The target is UPF0102 protein BABL1_gene_376 from Candidatus Dependentiae.

Target sequence: MKDKITLGLEGENLVAQYLEDKGFEIIDKNYRTKYGEIDIIARNNDLISFVEVKLRQNPKFYLSDLISLSKQNKIIRTALNYTMVKGLSNYILRFDVALVEVFNDTVNINYIENAFTKLD

Starting nanobody binder, numbered sequentially: QVQLQESGGGLVQPGGSLRLSCAASGRTFNIIAVSWFRQAPGKEREFVAVARLIYGEAFYADSVQGRFTVSRDDAKNTVYLQMNSLKPEDTAVYYCAIRVLRGGLISPAYWGQGTQVTVSA

All structures and outcomes here are computed predictions about the binding interface, not measurements.

## Trial 1

Problem: The binder's Leu105, in CDR3, rests against target Ile92 and Arg94. What does L105F do to the starting baseline?

Solution: Predicted affinity falls sharply, and no reliable binding pose emerges. A rigid ring may suit this strand surface less well than leucine.

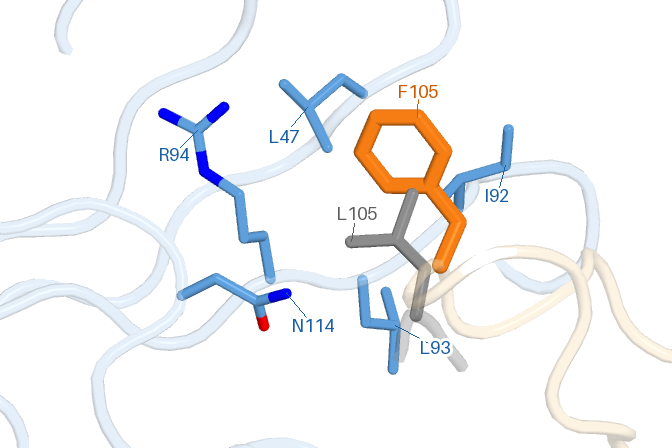
L105F overlaid on the baseline pose, with the old side chain gray, the new one orange, and target residues including Ile92 and Arg94 blue. Here and below, any dashes link polar atoms that lie close in one sampled model; the discussion ignores those that don't recur across predictions.

## Trial 2

Problem: Binder Ile106 touches target Leu93 and Phe95 and shares a backbone hydrogen bond with Leu93. Does I106L matter?

Solution: Yes, predicted affinity falls steeply, leaving the pose uncertain. Isoleucine's beta branching probably favors the extended backbone that pairs with the target strand.

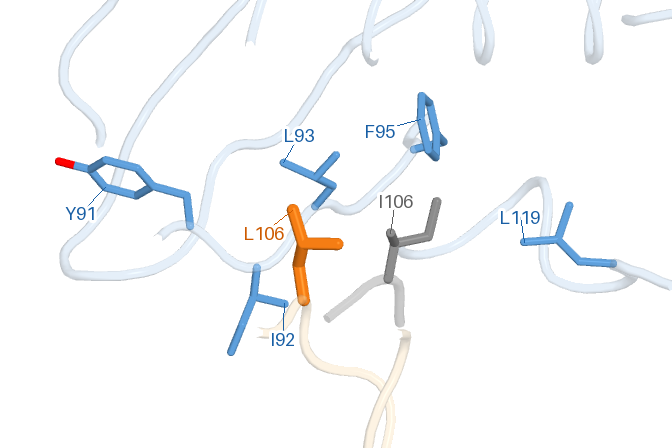
I106L overlaid on the baseline pose, near target Leu93 and Phe95.

## Trial 3

Problem: Binder Leu101 meets target Leu119, while Leu105 meets target Ile92 and Arg94. What follows from L101I with L105F?

Solution: Predicted affinity falls. Both positions keep their partners and Phe105 adds target Leu47, so the contacts do not explain the loss.

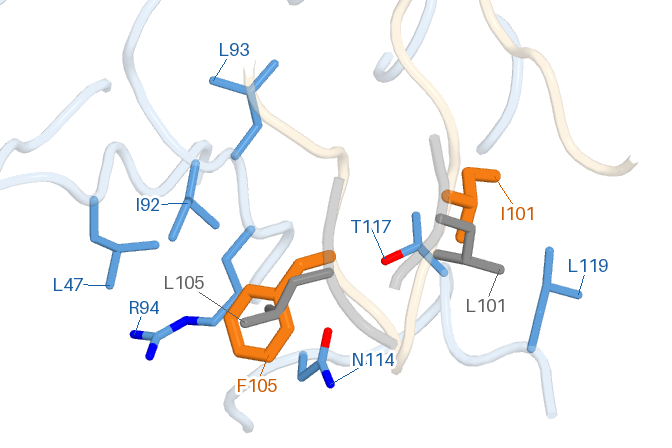
L101I and L105F with target Leu47, Ile92, Arg94 and Leu119.

## Trial 4

Problem: In CDR1, Ala33 lies against Leu80 of a target helix. How does A33T fare?

Solution: Predicted affinity rises, and A33T enters the baseline. Thr33 still touches Leu80, perhaps filling the space beside it more fully.

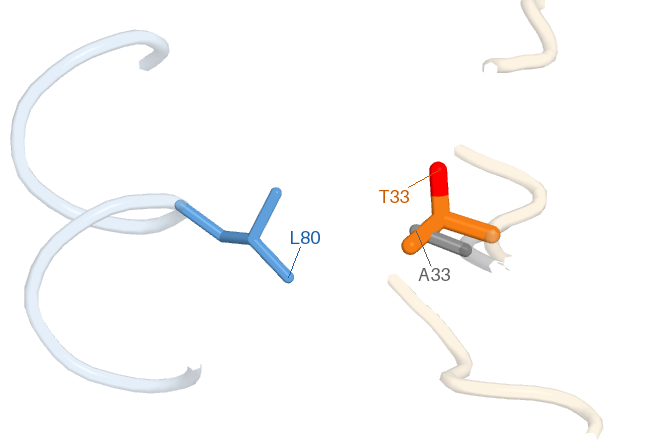
A33T beside target Leu80.

## Trial 5

Problem: Binder Asn30 has no steady partner, and Tyr55 in CDR2 touches target Asn73. What do N30H and Y55F do together?

Solution: They raise predicted affinity, and both are kept. His30 grazes target Leu119, while Phe55 contacts target Asn73, Ile76 and Arg77. The binder's Gly104 gains a backbone hydrogen bond to target Thr117, and its Phe59 leaves Arg77. Losing the hydroxyl may settle the ring against the helix, though neither substitution is isolated.

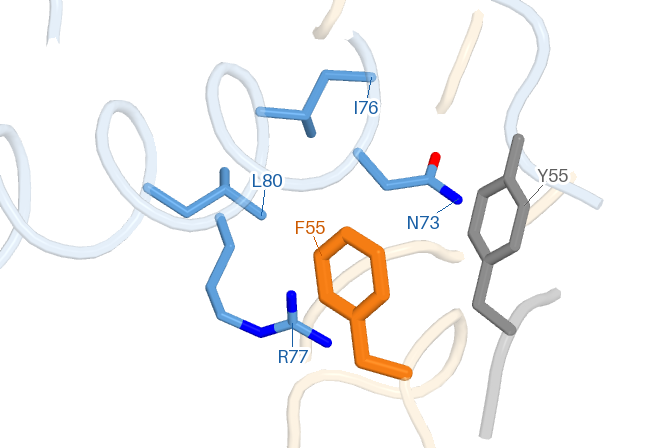
Y55F with target Asn73, Ile76 and Arg77.

## Trial 6

Problem: Binder Gly104 bonds to target Thr117, and Pro108 lies along target Asn90, Tyr91 and Ile92. What happens with G104T and P108L?

Solution: Predicted affinity falls far, with no dependable pose. Glycine's flexibility or proline's rigidity may be needed to shape CDR3.

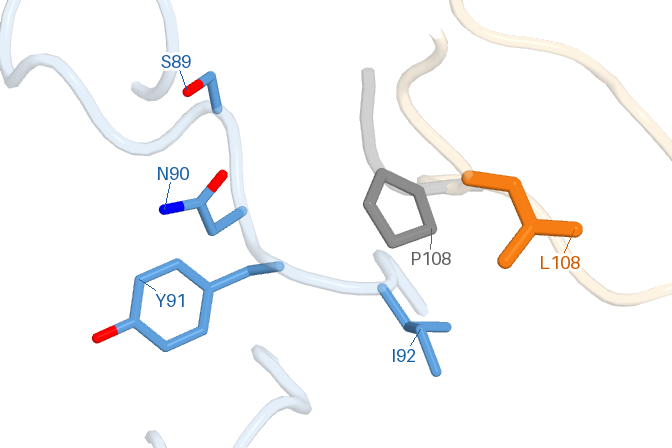
P108L overlaid on the baseline pose, near target Asn90, Tyr91 and Ile92.

## Trial 7

Problem: Binder Phe55 covers target Asn73, Ile76 and Arg77, and Gly104 bonds to target Thr117. How do F55V and G104E compare with the baseline?

Solution: There is a large fall in predicted affinity, and the pose shifts. Val55 only brushes target Asp120, and Glu104 target Asn114. Binder Phe59 regains Arg77, but binder Gly103 loses its backbone hydrogen bond to Asn114. Both loops seem to lose their seating.

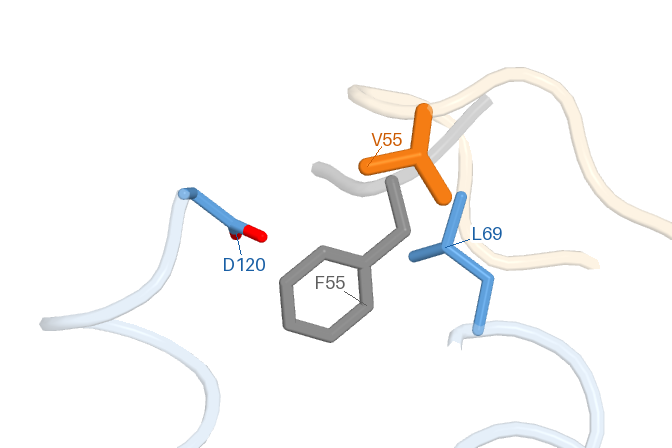
F55V with target Leu69 and Asp120, the old binder overlaid on the new pose.

## Trial 8

Problem: Binder Leu101 leans on target Leu119. What is the effect of L101W?

Solution: Predicted affinity falls heavily, and the binder cannot be placed with confidence. Tryptophan may be too bulky here.

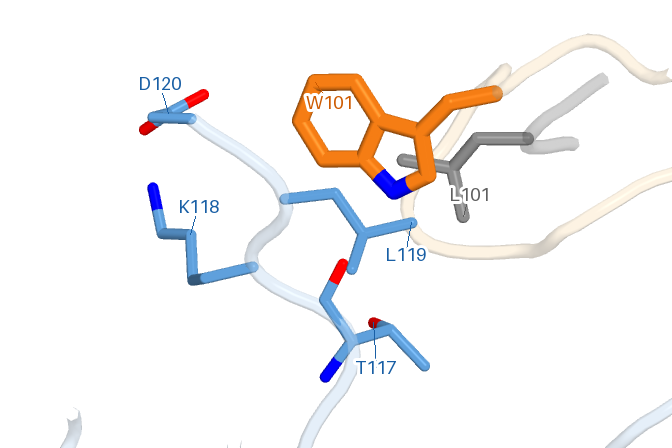
L101W overlaid on the baseline pose, near target Leu119.

## Trial 9

Problem: Binder Phe55 spans target Asn73, Ile76 and Arg77. What does F55Q do alone?

Solution: It brings a steep fall in predicted affinity. Gln55 merely skims target Asn73 and Leu119. Binder Arg99 gains a hydrogen bond to the target's Ser89 backbone, but Gly103 loses its bond to target Asn114. A flexible polar chain probably cannot replace the ring's broad nonpolar face.

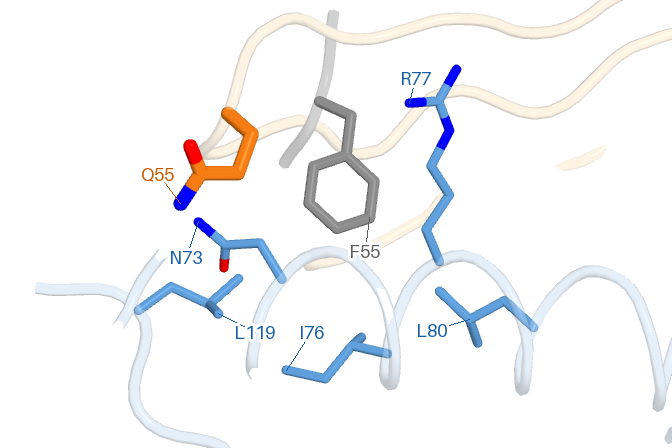
F55Q with target Asn73, Ile76, Arg77 and Leu119.

## Trial 10

Problem: Binder Val50 touches target Met84, along the helix that Phe55 contacts. What comes of V50R with F55E?

Solution: Predicted affinity falls greatly, without a trustworthy pose. Either substitution could be costly by placing a charge against nonpolar surface.

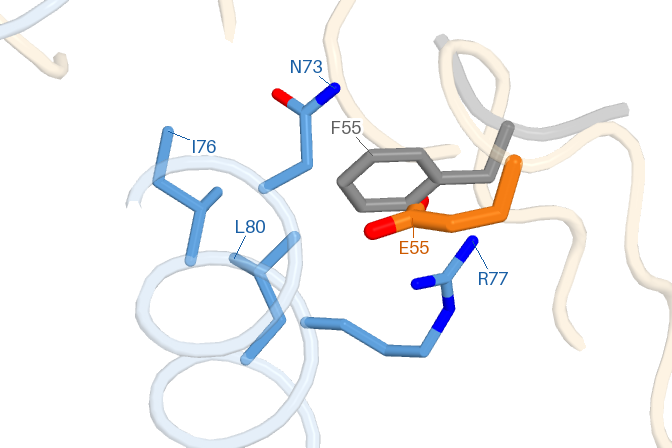
F55E overlaid on the baseline pose, near target Asn73, Ile76 and Arg77.

## Trial 11

Problem: Binder Phe55 sits on the target helix, and Ile106 on target Leu93 and Phe95. How do F55Y and I106M fare?

Solution: Predicted affinity falls sharply, and the pose is unresolved. Earlier baselines accommodate Tyr55, which casts suspicion on flexible Met106 without isolating it.

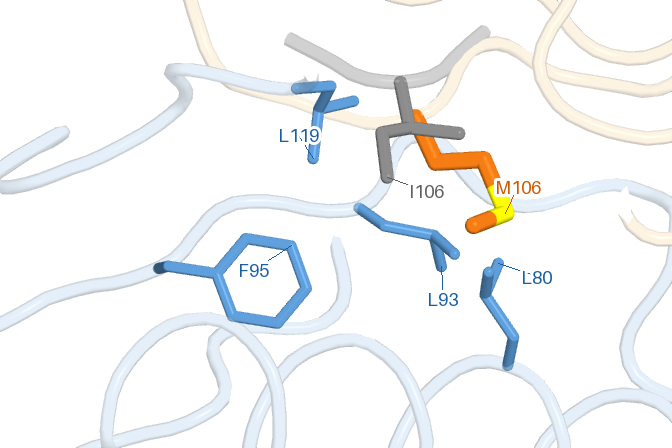
I106M overlaid on the baseline pose, near target Leu93 and Phe95.

## Trial 12

Problem: Binder His30 grazes target Leu119, and Arg52 in CDR2 now touches target Asn81. What results from H30G and R52Y?

Solution: Predicted affinity rises, so both join the baseline. Gly30 has no steady partner, while binder Tyr52 and Ile106 both reach target Leu80. Better burial of that leucine may outweigh Gly104's lost bond to target Thr117, although either substitution could contribute.

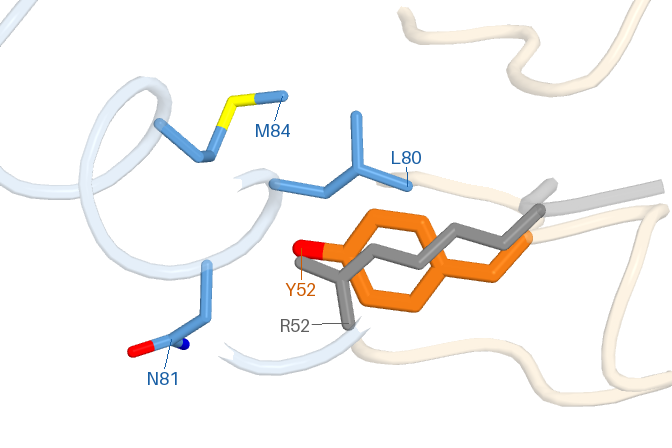
R52Y with target Leu80, Asn81 and Met84.

## Trial 13

Problem: Binder Phe55 holds its helix contacts, while Gly104 lightly brushes target Leu93, Phe95, Asn114 and Thr117. What about F55Y with G104S?

Solution: The fall in predicted affinity is large. Ser104 hydrogen bonds to target Asn114 and Thr117, and binder Arg99 to target Ser89. However, Tyr55 misses target Ile76 and binder Gly103 releases Asn114, losses that may outweigh the new bonds.

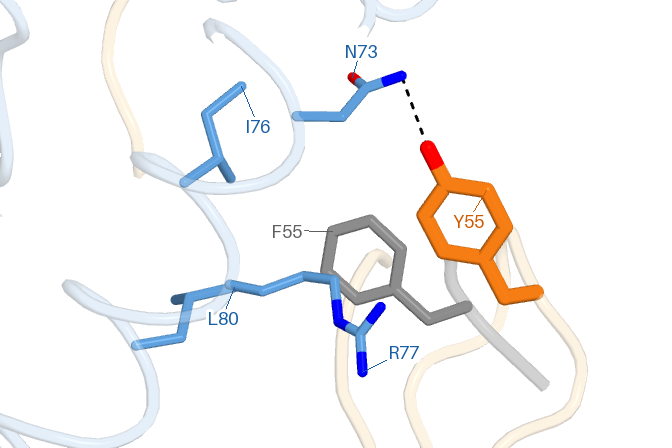
F55Y with target Asn73, Ile76 and Arg77.

## Trial 14

Problem: Binder Ser35 just reaches target Met84, and Gly104 makes only glancing contacts. What do S35M and G104Q change?

Solution: Predicted affinity falls. Met35 presses against Met84, and Gln104 meets target Phe116 and Lys118 with a backbone bond to Thr117. Binder Gly103 again loses target Asn114, suggesting that a side chain at 104 disturbs the loop.

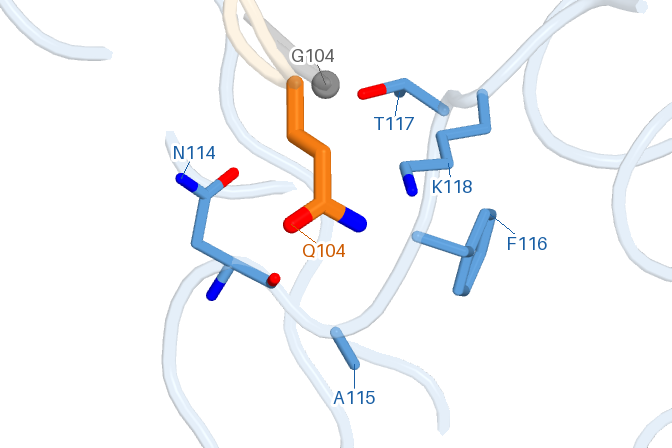
G104Q with target Asn114, Phe116, Thr117 and Lys118.

## Trial 15

Problem: Binder Phe29 makes no lasting target contact, and Glu57 forms a salt bridge with target Arg77. What follows from F29S and E57D?

Solution: Predicted affinity rises, and both carry forward. Ser29 remains unengaged and Asp57 keeps the bridge. Binder Arg99 and Trp111 gain hydrogen bonds to target Ser89 and Asn90, respectively. The binder may settle differently, but the responsible substitution is unclear.

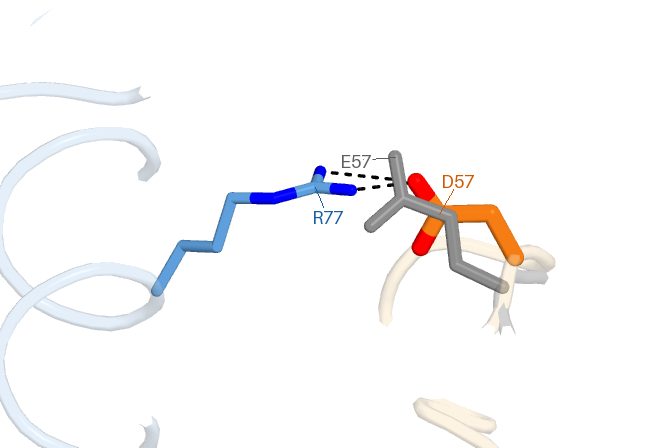
E57D beside target Arg77.

## Trial 16

Problem: Binder Asp57 pairs with target Arg77. In CDR3, Arg99 bonds to the backbones of target Leu88, Ser89 and Tyr91 and touches Leu93. How do D57E and R99Q fare?

Solution: Predicted affinity holds about level, and the baseline stays. Glu57 keeps the bridge, Gln99 makes only faint contacts, and binder Trp111 leaves target Ser89. New hydrogen bonds from binder Tyr52 to target Asn81, and contact between binder Ser35 and target Met84, may compensate.

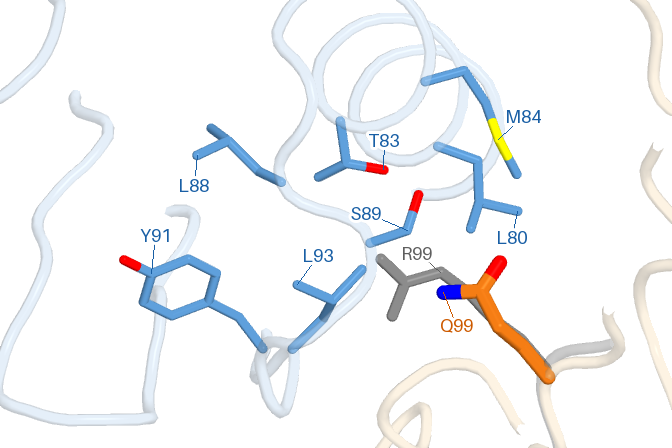
R99Q with target Leu88, Ser89, Tyr91 and Leu93.

## Trial 17

Problem: Binder Gly104 skims the target, while Ile106 nestles against target Leu80, Leu93 and Phe95. What do G104D and I106A do?

Solution: Predicted affinity falls steeply. Asp104 bonds to target Asn114, which binder Gly103 loses. Ala106 retains Leu93 and the backbone pairing but gives up Leu80 and Phe95, probably leaving a hydrophobic gap.

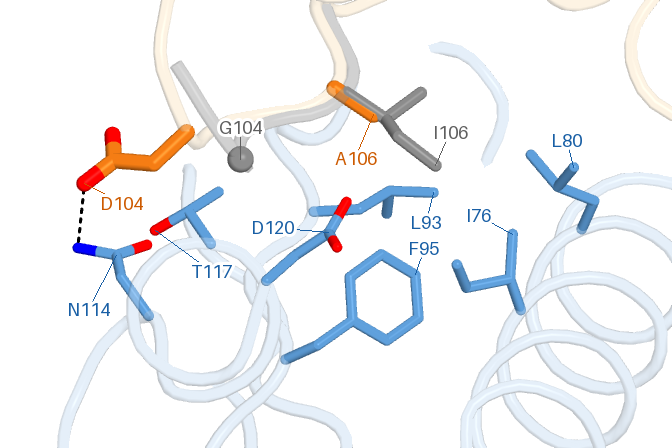
G104D and I106A with target Leu80, Leu93, Phe95 and Asn114.

## Trial 18

Problem: Binder Thr33 touches target Leu80, and Arg99 bonds to the target loop around Ser89. What happens with T33E and R99I?

Solution: Predicted affinity falls a long way. Glu33 scarcely reaches target Leu80 and Met84, and Ile99 only grazes Leu80. Binder Ile106 loses Leu80, and Trp111 loses target Ser89 and Asn90. Charge beside a nonpolar patch and missing hydrogen bonds may both count.

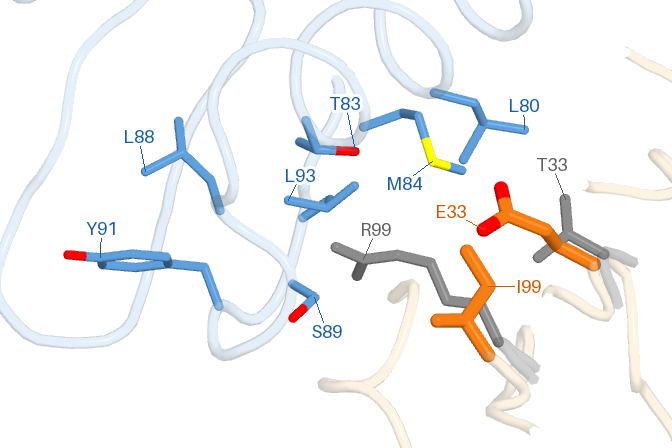
T33E and R99I with target Leu80, Met84 and Ser89.

## What the target wants

The best design comes from trial 15 and carries F29S, N30G, A33T, R52Y, Y55F and E57D. Its modelled interface is confident, with predicted affinity far above the start.

Final sequence: QVQLQESGGGLVQPGGSLRLSCAASGRTSGIITVSWFRQAPGKEREFVAVAYLIFGDAFYADSVQGRFTVSRDDAKNTVYLQMNSLKPEDTAVYYCAIRVLRGGLISPAYWGQGTQVTVSA

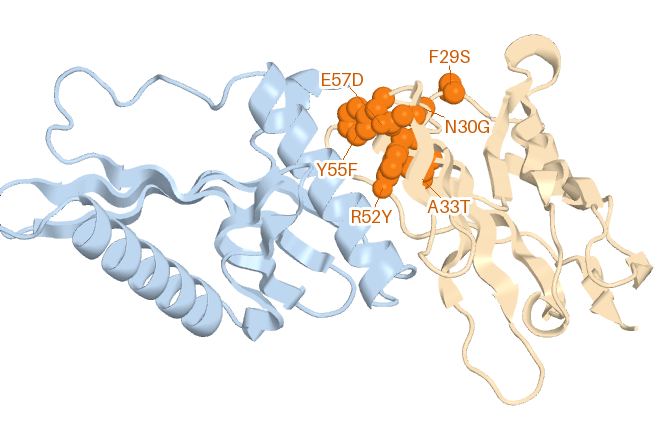
The final complex, with the target pale blue, the binder pale orange and side chains that differ from the start as orange spheres.

Along the target helix, the predictions favor binder Thr33 and Tyr52 against Leu80, Phe55 across Asn73, Ile76 and Arg77, and an acidic residue at 57 facing Arg77. The binder's nonpolar Phe47 and Val50 cover target Met84.

In CDR3, they favor leucines at 101 and 105, glycine at 104, proline at 108, and Ile106 paired with the target strand at Leu93. Binder Arg99 bonds to the target loop's backbone, though glutamine is tolerated alongside D57E.

The predictions disfavor aromatic bulk at binder positions 101 and 105, and every tested replacement of Phe55, Gly104 or Ile106, though many come paired with other substitutions. Charges at 33 and 50 are likewise suspect, and extra contacts alone do not ensure higher predicted affinity.